The target is the TipAS antibiotic-recognition domain-containing protein from Methanobrevibacter.

Target sequence: MTEDGKKRYKKDTINRYGKKSFRKADKKLKKMSGPEWENYQANLNNIIQEIADSMDKNDYNSKKVQKLILKHFKLVGTLNPTNKESYIELANLYSEHDDLIVFFDNYNKGLANYLSKAMIYFATNNEN

Starting minibinder: SKFSDEVIANAALTVATLKGLPVFEKLVKEKGLKKATEEMSKKTMETVLEVAIEIFDYLKEKLQ

The predicted pose of the binder on its target:
């Protein structure tokens, strides 16, 4: 099998599984207007940046940061339904996968770990 | 690893969403806000989901 054939076969197999995992997001995206999409993108970026801007002077479990985490929880749940258990799993993924660590740490060094801790605290200590 | 496909997809979509911001800004500069909005509405799931699926595949492969 050629190198291009190997890439195509592997991509098709994984894309089929990936597409199933994106069905709910696909349905929601099809209902969004362009302005709604742009606003969602901006809000998601802004909340992550606000957390990054807060992390050096605030503990991850502070009231200020936990209010930001509530907004983050709602935003990441917009396209993919999220509960406390899956939010904890997502937090653990952010702190365990090197490429995700690099991605979030570009906002501020240490953000991936800080964000993960803040998310876990939210999910285990927030009654509402 | 122990990560569900749904969680990996959430992470992949988050990254894809954040990387998509420069594409929309470029369309606004080139075609004006109204036309960029119309084109982005049609491209939202094609562009962001295609990128998200590639990131999903990459993340799963690295976790294996």

All structures and binding effects described here come from computation, and none was measured in an experiment.

What happens if the binder takes V7N in its first helix and A52F in its second? Predicted affinity falls sharply, and the starting design remains the running best. V7 rests against the target's S86, E89 and L90, and A52 against the target's F22. The variant cannot be placed reliably, so its contacts are unknown. A polar amide may suit the first site poorly, or a ring may crowd the second.

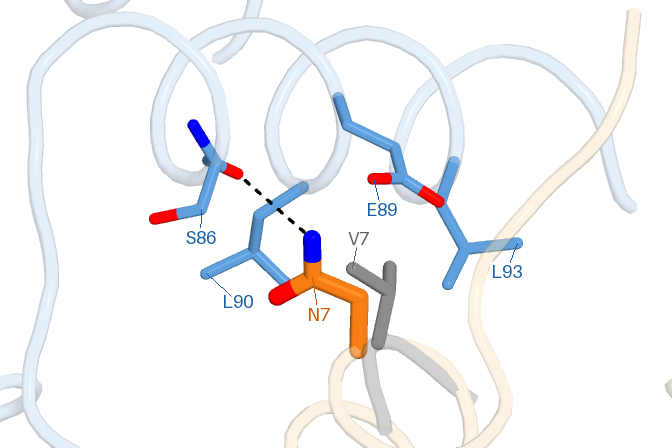
V7N is shown with the old side chain in gray, the new one in orange, and target residues S86, E89, L90 and L93 in blue. In every panel, a dashed line is a polar contact in that particular model; the text follows the consensus of the predictions, so the two can differ.

How does the first helix respond to A9H, A12W and T14W? This step is predicted to be very damaging. A9 lies against the target's S21 and F22, while A12 and T14 only graze the target. No dependable complex emerges, perhaps because three bulky rings cannot all fit where small side chains sat.

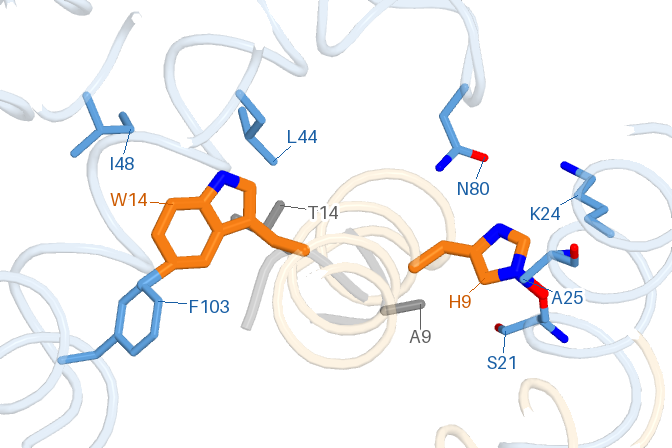
A9H and T14W appear with target residues including S21, A25, L44 and F103.

What about L18F in the first helix with V48L in the second? Computed binding goes down. F18 keeps the leucine's contacts with the target's L44, N45 and F103 and adds I48, while L48 reaches the target's L29 as well as W37. Both touch more of the target, so the contacts alone do not explain the decline.

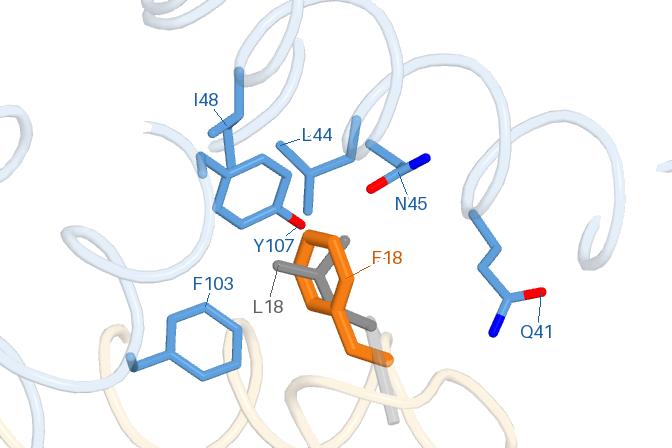
L18F is drawn among target residues L44, N45, I48 and F103.

Do I8M and T14L, both in the first helix, change the picture? They are predicted to be tolerated, with no clear gain, and are not kept. Position 8 skims the target's L93 either way. L14 settles against the target's L44 and V76, but the binder's N10 trades its hydrogen bond to the target's V76 backbone for one to N80. Gains and losses may cancel.

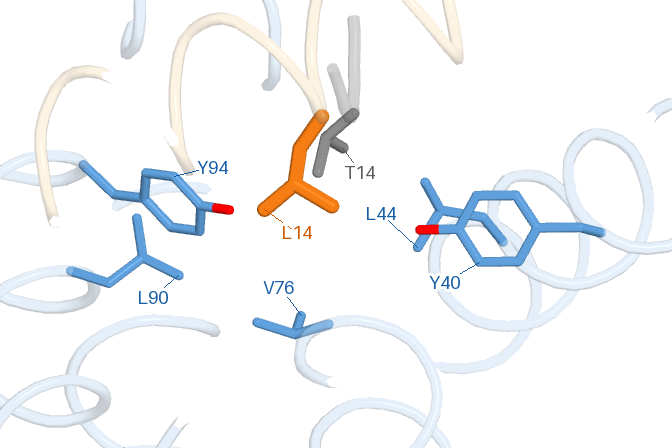
T14L is seen with target residues L44, V76 and Y94.

What follows from E25K and E54A, one in each helix? Predicted affinity holds about level, so the running best stands. Neither position has a lasting contact with the target before or after, which probably explains why removing two negative charges and adding a positive one matters so little.

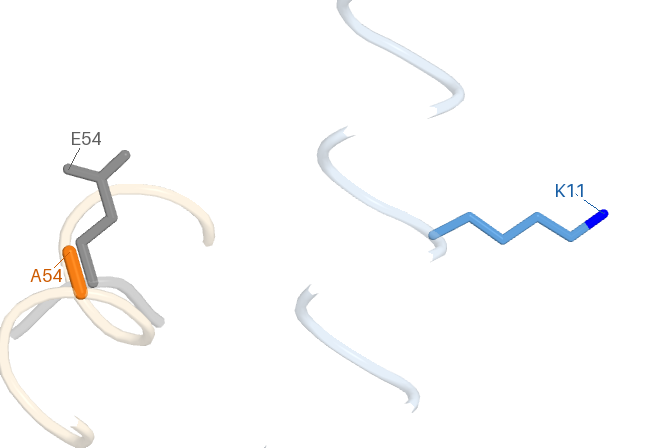
E54A is pictured with the target's K11.

How do L21T in the first helix and T44I in the second fare? The pair is inferior by the score. L21 lies along the target's Q41 and N45, whereas the shorter threonine hardly reaches Q41. I44 adds the target's L29 to its contact with W37, but the binder shifts and its V48 loses that tryptophan. Either mutation could be responsible.

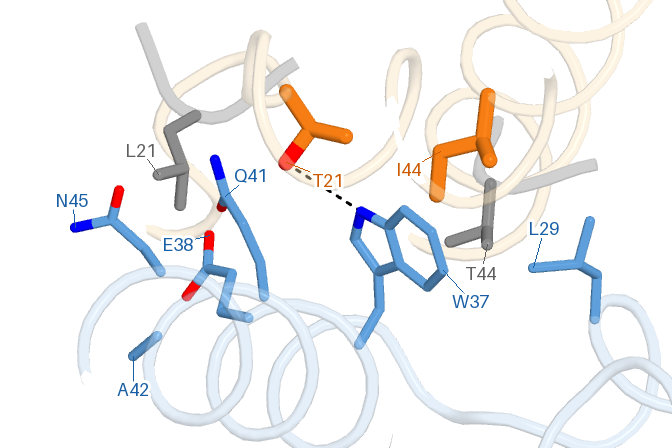
L21T and T44I are shown with target residues L29, W37, Q41 and N45.

Suppose each helix receives a tyrosine, through L13Y and V48Y? This is expected to reduce affinity. L13 touches the target's L79, and Y13 adds packing on the target's F22, A25 and N80 and hydrogen bonds to the backbone of S21 and F22. Y48 spreads from the target's W37 onto L29 and L79. However, the binder's N10, T17 and A52 each lose a contact, suggesting that the rings displace existing packing.

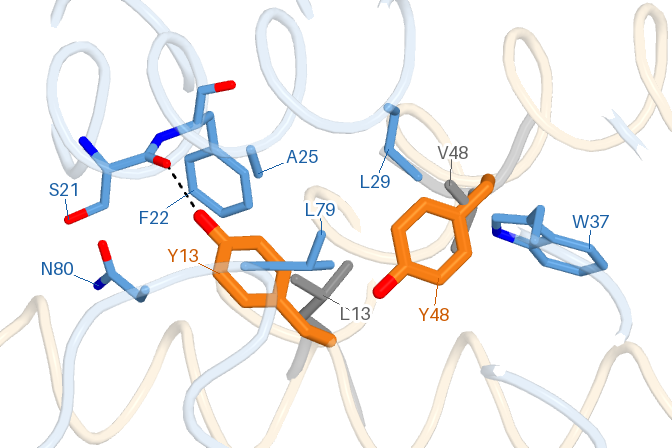
L13Y and V48Y appear among target residues S21, F22, L29, W37 and L79.

What do V7H and L21Y in the first helix do alongside D57L in the second? Computed binding drops steeply. H7 hydrogen bonds to the target's S86 but gives up the valine's contact with L90. Y21 adds the target's A42, and position 57 moves from the target's I14 to Y17. The binder's F3 and S4 both let go of the target's E89, so the larger histidine may be prying the neighbouring loop away.

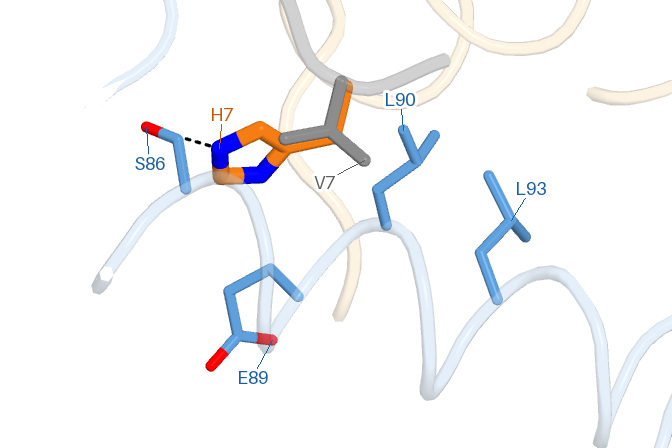
V7H is drawn beside target residues S86, E89, L90 and L93.

Where do I8E and L21N take the first helix? The variant is far inferior by the score. Originally I8 brushes the target's L93 and L21 leans on the target's Q41 and N45. Making both polar removes hydrophobic surface, and asparagine is a poor helix former, but with no trustworthy placement of the variant these explanations remain guesses.

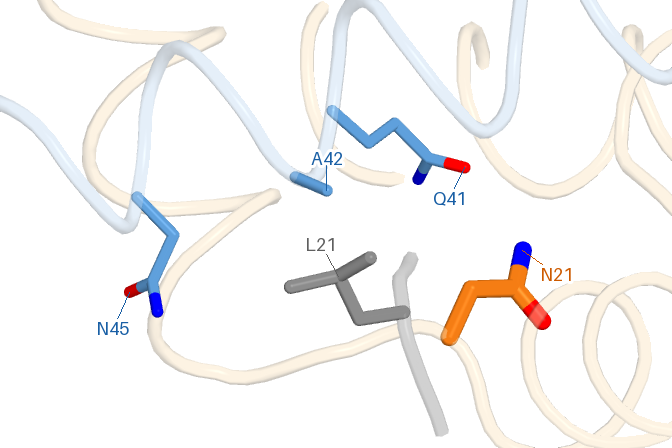
L21N, with the variant laid onto the earlier pose, is shown near target residues Q41, A42 and N45.

What comes of F3Y in the opening loop, with F56G and D57N in the second helix? Predicted affinity falls. Y3 retains most of the phenylalanine's packing and adds hydrogen bonds to the target's E96 and N92 backbone, while N57 still meets the target's I14. Glycine, though, abandons the contacts F56 made with the target's G18 and F22 and may loosen the helix, making it a plausible culprit.

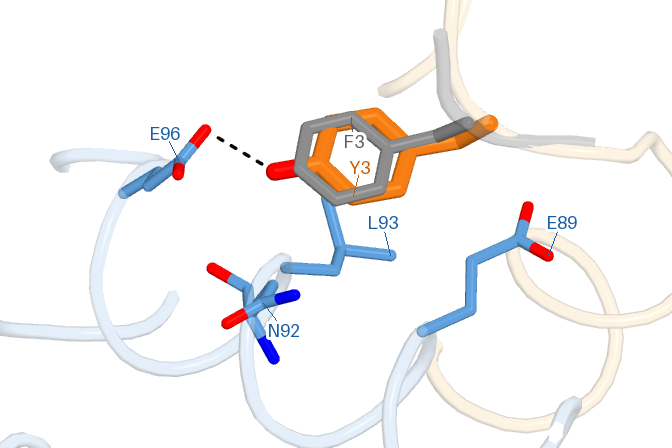
F3Y is seen with target residues E89, N92, L93 and E96.

And if the first helix carries V15L and L21E? Computed binding hardly moves, and neither mutation is adopted. L15 adds the target's L100 to its contact with F103, although the binder's L59 loses that same leucine. E21 no longer engages the target's Q41 and N45. Those contacts therefore seem dispensable, unless V15L is compensating.

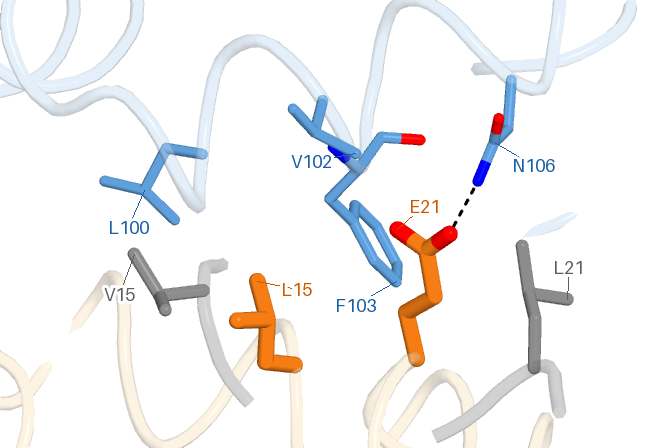
L21E and V15L, with the old binder laid onto the new pose, appear with target residues L100, V102, F103 and N106.

How does V48Y behave with T37N in the connecting loop and E61D in the second helix? The combination is predicted to be tolerated, leaving the running best unchanged. Positions 37 and 61 make no persistent target contact, and Y48 again covers the target's L29, W37 and L79. Since tyrosine can be accommodated here, the earlier decline with L13Y more likely reflects that mutation or the pairing.

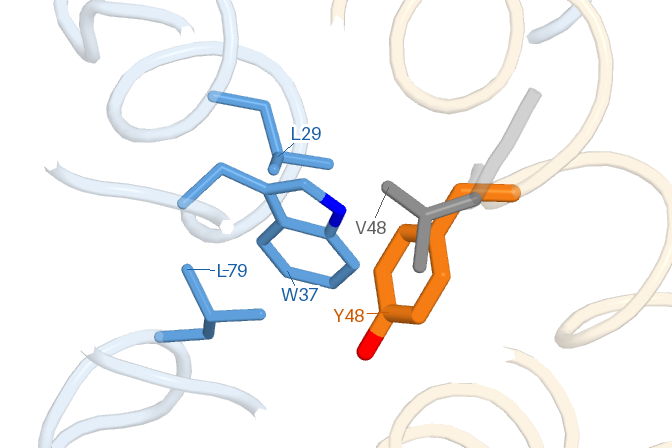
V48Y is pictured with target residues L29, W37 and L79.

What is the effect of K19R in the first helix with I53W and E54N in the second? Predicted affinity is about the same, so the starting design stays. The binder's residue 19 still just grazes the target's F103, and residue 54 remains unengaged. W53 keeps the target's F22 while exchanging the target's K19 for I14, apparently an even trade of packing.

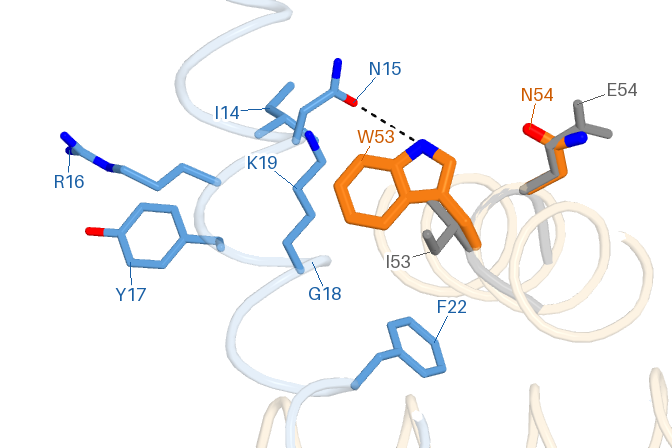
I53W and E54N are shown with target residues including I14, K19 and F22.

What if that second-helix position takes I53E, with V15Y in the first helix? The step is predicted to be damaging. Y15 meets the target's F103 just as valine did. E53 hydrogen bonds to the target's G18 backbone but brings a carboxylate against the ring of the target's F22. That may cost more than the bond returns, though the tyrosine could also contribute.

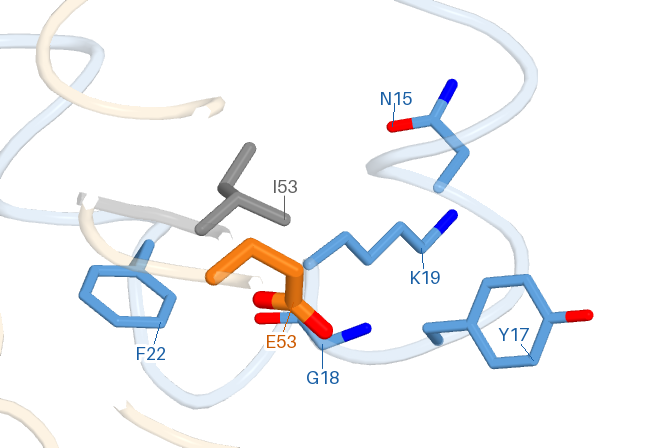
I53E is drawn near target residues G18, K19 and F22.

How do D5Y and V7F work out at the start of the first helix? They are expected to reduce affinity greatly. D5 scarcely reaches the target's S21, whereas V7 is seated against the target's S86, E89 and L90. The variant has no reliable bound arrangement. Asparagine, histidine and phenylalanine at position 7 have now all accompanied large losses, hinting at a site shaped for a compact hydrophobic residue.

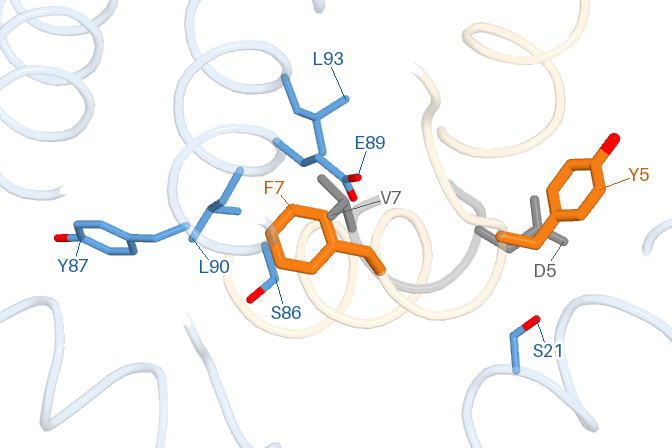
V7F and D5Y appear with target residues S21, S86, E89 and L90.

What results from S4N in the opening loop, I8K in the first helix and L49V in the second? Computed binding goes down a long way. S4 hydrogen bonds to the target's E89 through both backbone and side chain, and N4 makes neither bond. K8 remains marginal at the target's L93. V49 keeps the target's D26 and gains I14 but loses F22 and L29. Both the lost bonds and the reduced hydrophobic cover could matter.

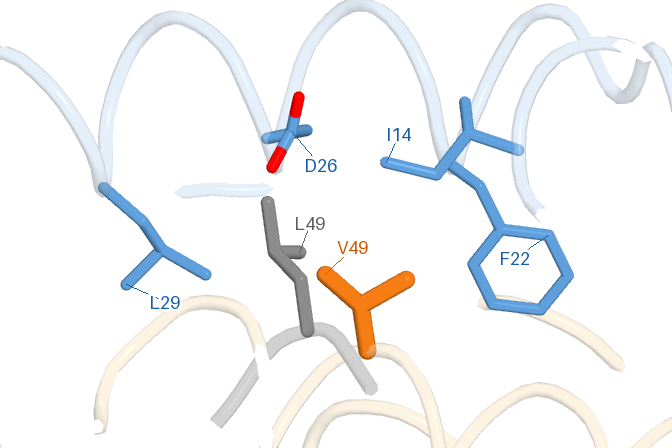
L49V is seen among target residues I14, F22, D26 and L29.

What happens when three phenylalanines change, as F3L, F24R and F56I? Predicted affinity falls heavily. In the opening loop, L3 keeps the target's E89 and L93 but misses N92 and E96, and the binder's S4 loses its backbone hydrogen bond. In the helices, R24 largely leaves the target's E38, and I56 swaps the target's G18 for Y17 while keeping F22. Broad rings may cover these surfaces better, though no single mutation is isolated.

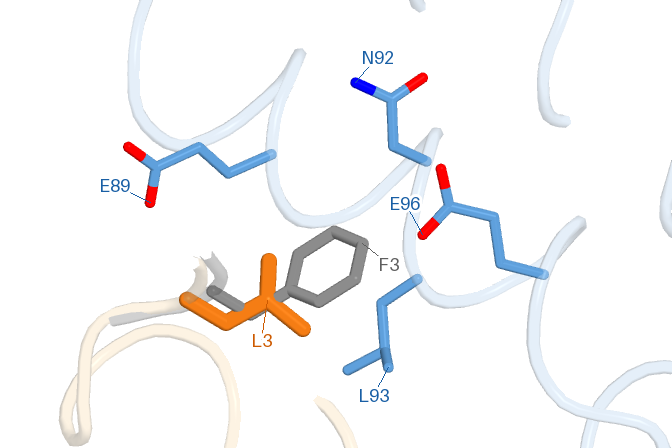
F3L is shown beside target residues E89, N92, L93 and E96.

What about A36P in the connecting loop with S41A in the second helix? Computed binding goes up, and this design becomes the running best. A36 had no stable contact, whereas P36 rests on the target's E38. A41 still touches the target's G34 but loses the serine's hydrogen bond to that backbone, which the binder's own E38 now supplies. Proline may stiffen the loop and alanine favor the helix, but their shares cannot be separated.

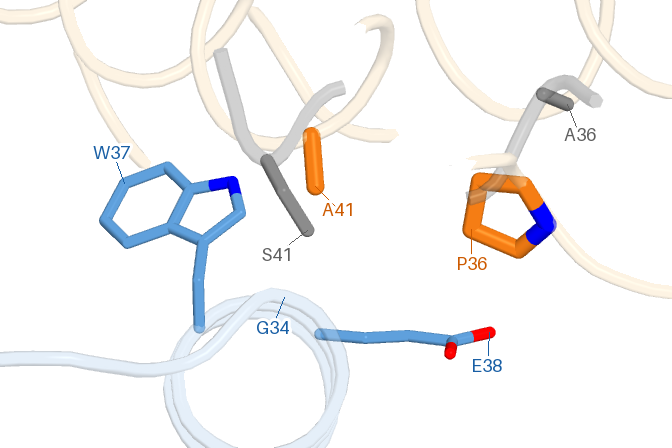
S41A and A36P, with the old binder laid onto the new pose, are drawn with target residues G34, W37 and E38.

How does this running best respond to E6D in the first helix, with T44Q and M45R in the second? The step is predicted to be advantageous, and all three mutations are kept. D6 hydrogen bonds to the target's S21, where glutamate was unengaged. Q44 lies against the target's W37, which T44 only brushed in the preceding design. R45 preserves the methionine's packing on the target's L29, M32 and W37 and adds hydrogen bonds to the backbone of L29 and M32. Together these gains seem to outweigh the binder's T17 losing its hold on the target's Y40 and its hydrogen bond to Q41.

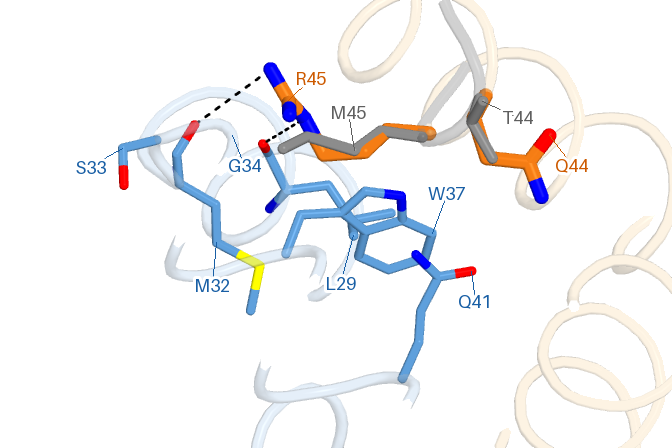
M45R and T44Q are pictured with target residues L29, M32 and W37.

The best design overall carries E6D, A36P, S41A, T44Q and M45R. It is far superior to the start by the score, and its interface is predicted with confidence.

Final minibinder: SKFSDDVIANAALTVATLKGLPVFEKLVKEKGLKKPTEEMAKKQRETVLEVAIEIFDYLKEKLQ

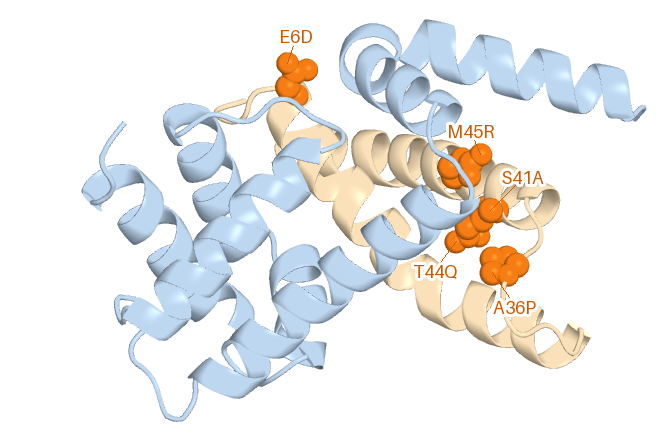
The whole final complex has the target in pale blue and the binder in pale orange, with side chains that differ from the start as orange spheres.

So what does this target want from a binder? Because mutations always came in groups, each preference is an inference. Around the target's E89, L90 and L93, the predictions favor an aromatic ring at binder position 3, a hydrogen-bonding serine at 4 and a compact valine at 7. Further along, the modelled interface relies on N10 bonding to the target's V76 and T82, and on aliphatic side chains at binder positions 13, 15 and 18. The target's F22 appears to want hydrophobic cover from binder positions 49, 52, 53 and 56.

The predicted gains come with aspartate at 6, proline at 36, alanine at 41, glutamine at 44 and arginine at 45, whose long stem packs while its polar tip binds the target's backbone. The predictions argue against replacing V7, breaking the bonds of S4, crowding the first helix with rings, and putting glycine at 56 or glutamate at 53. Extra contacts alone are a poor guide, since several variants gain them while predicted affinity stays level or falls.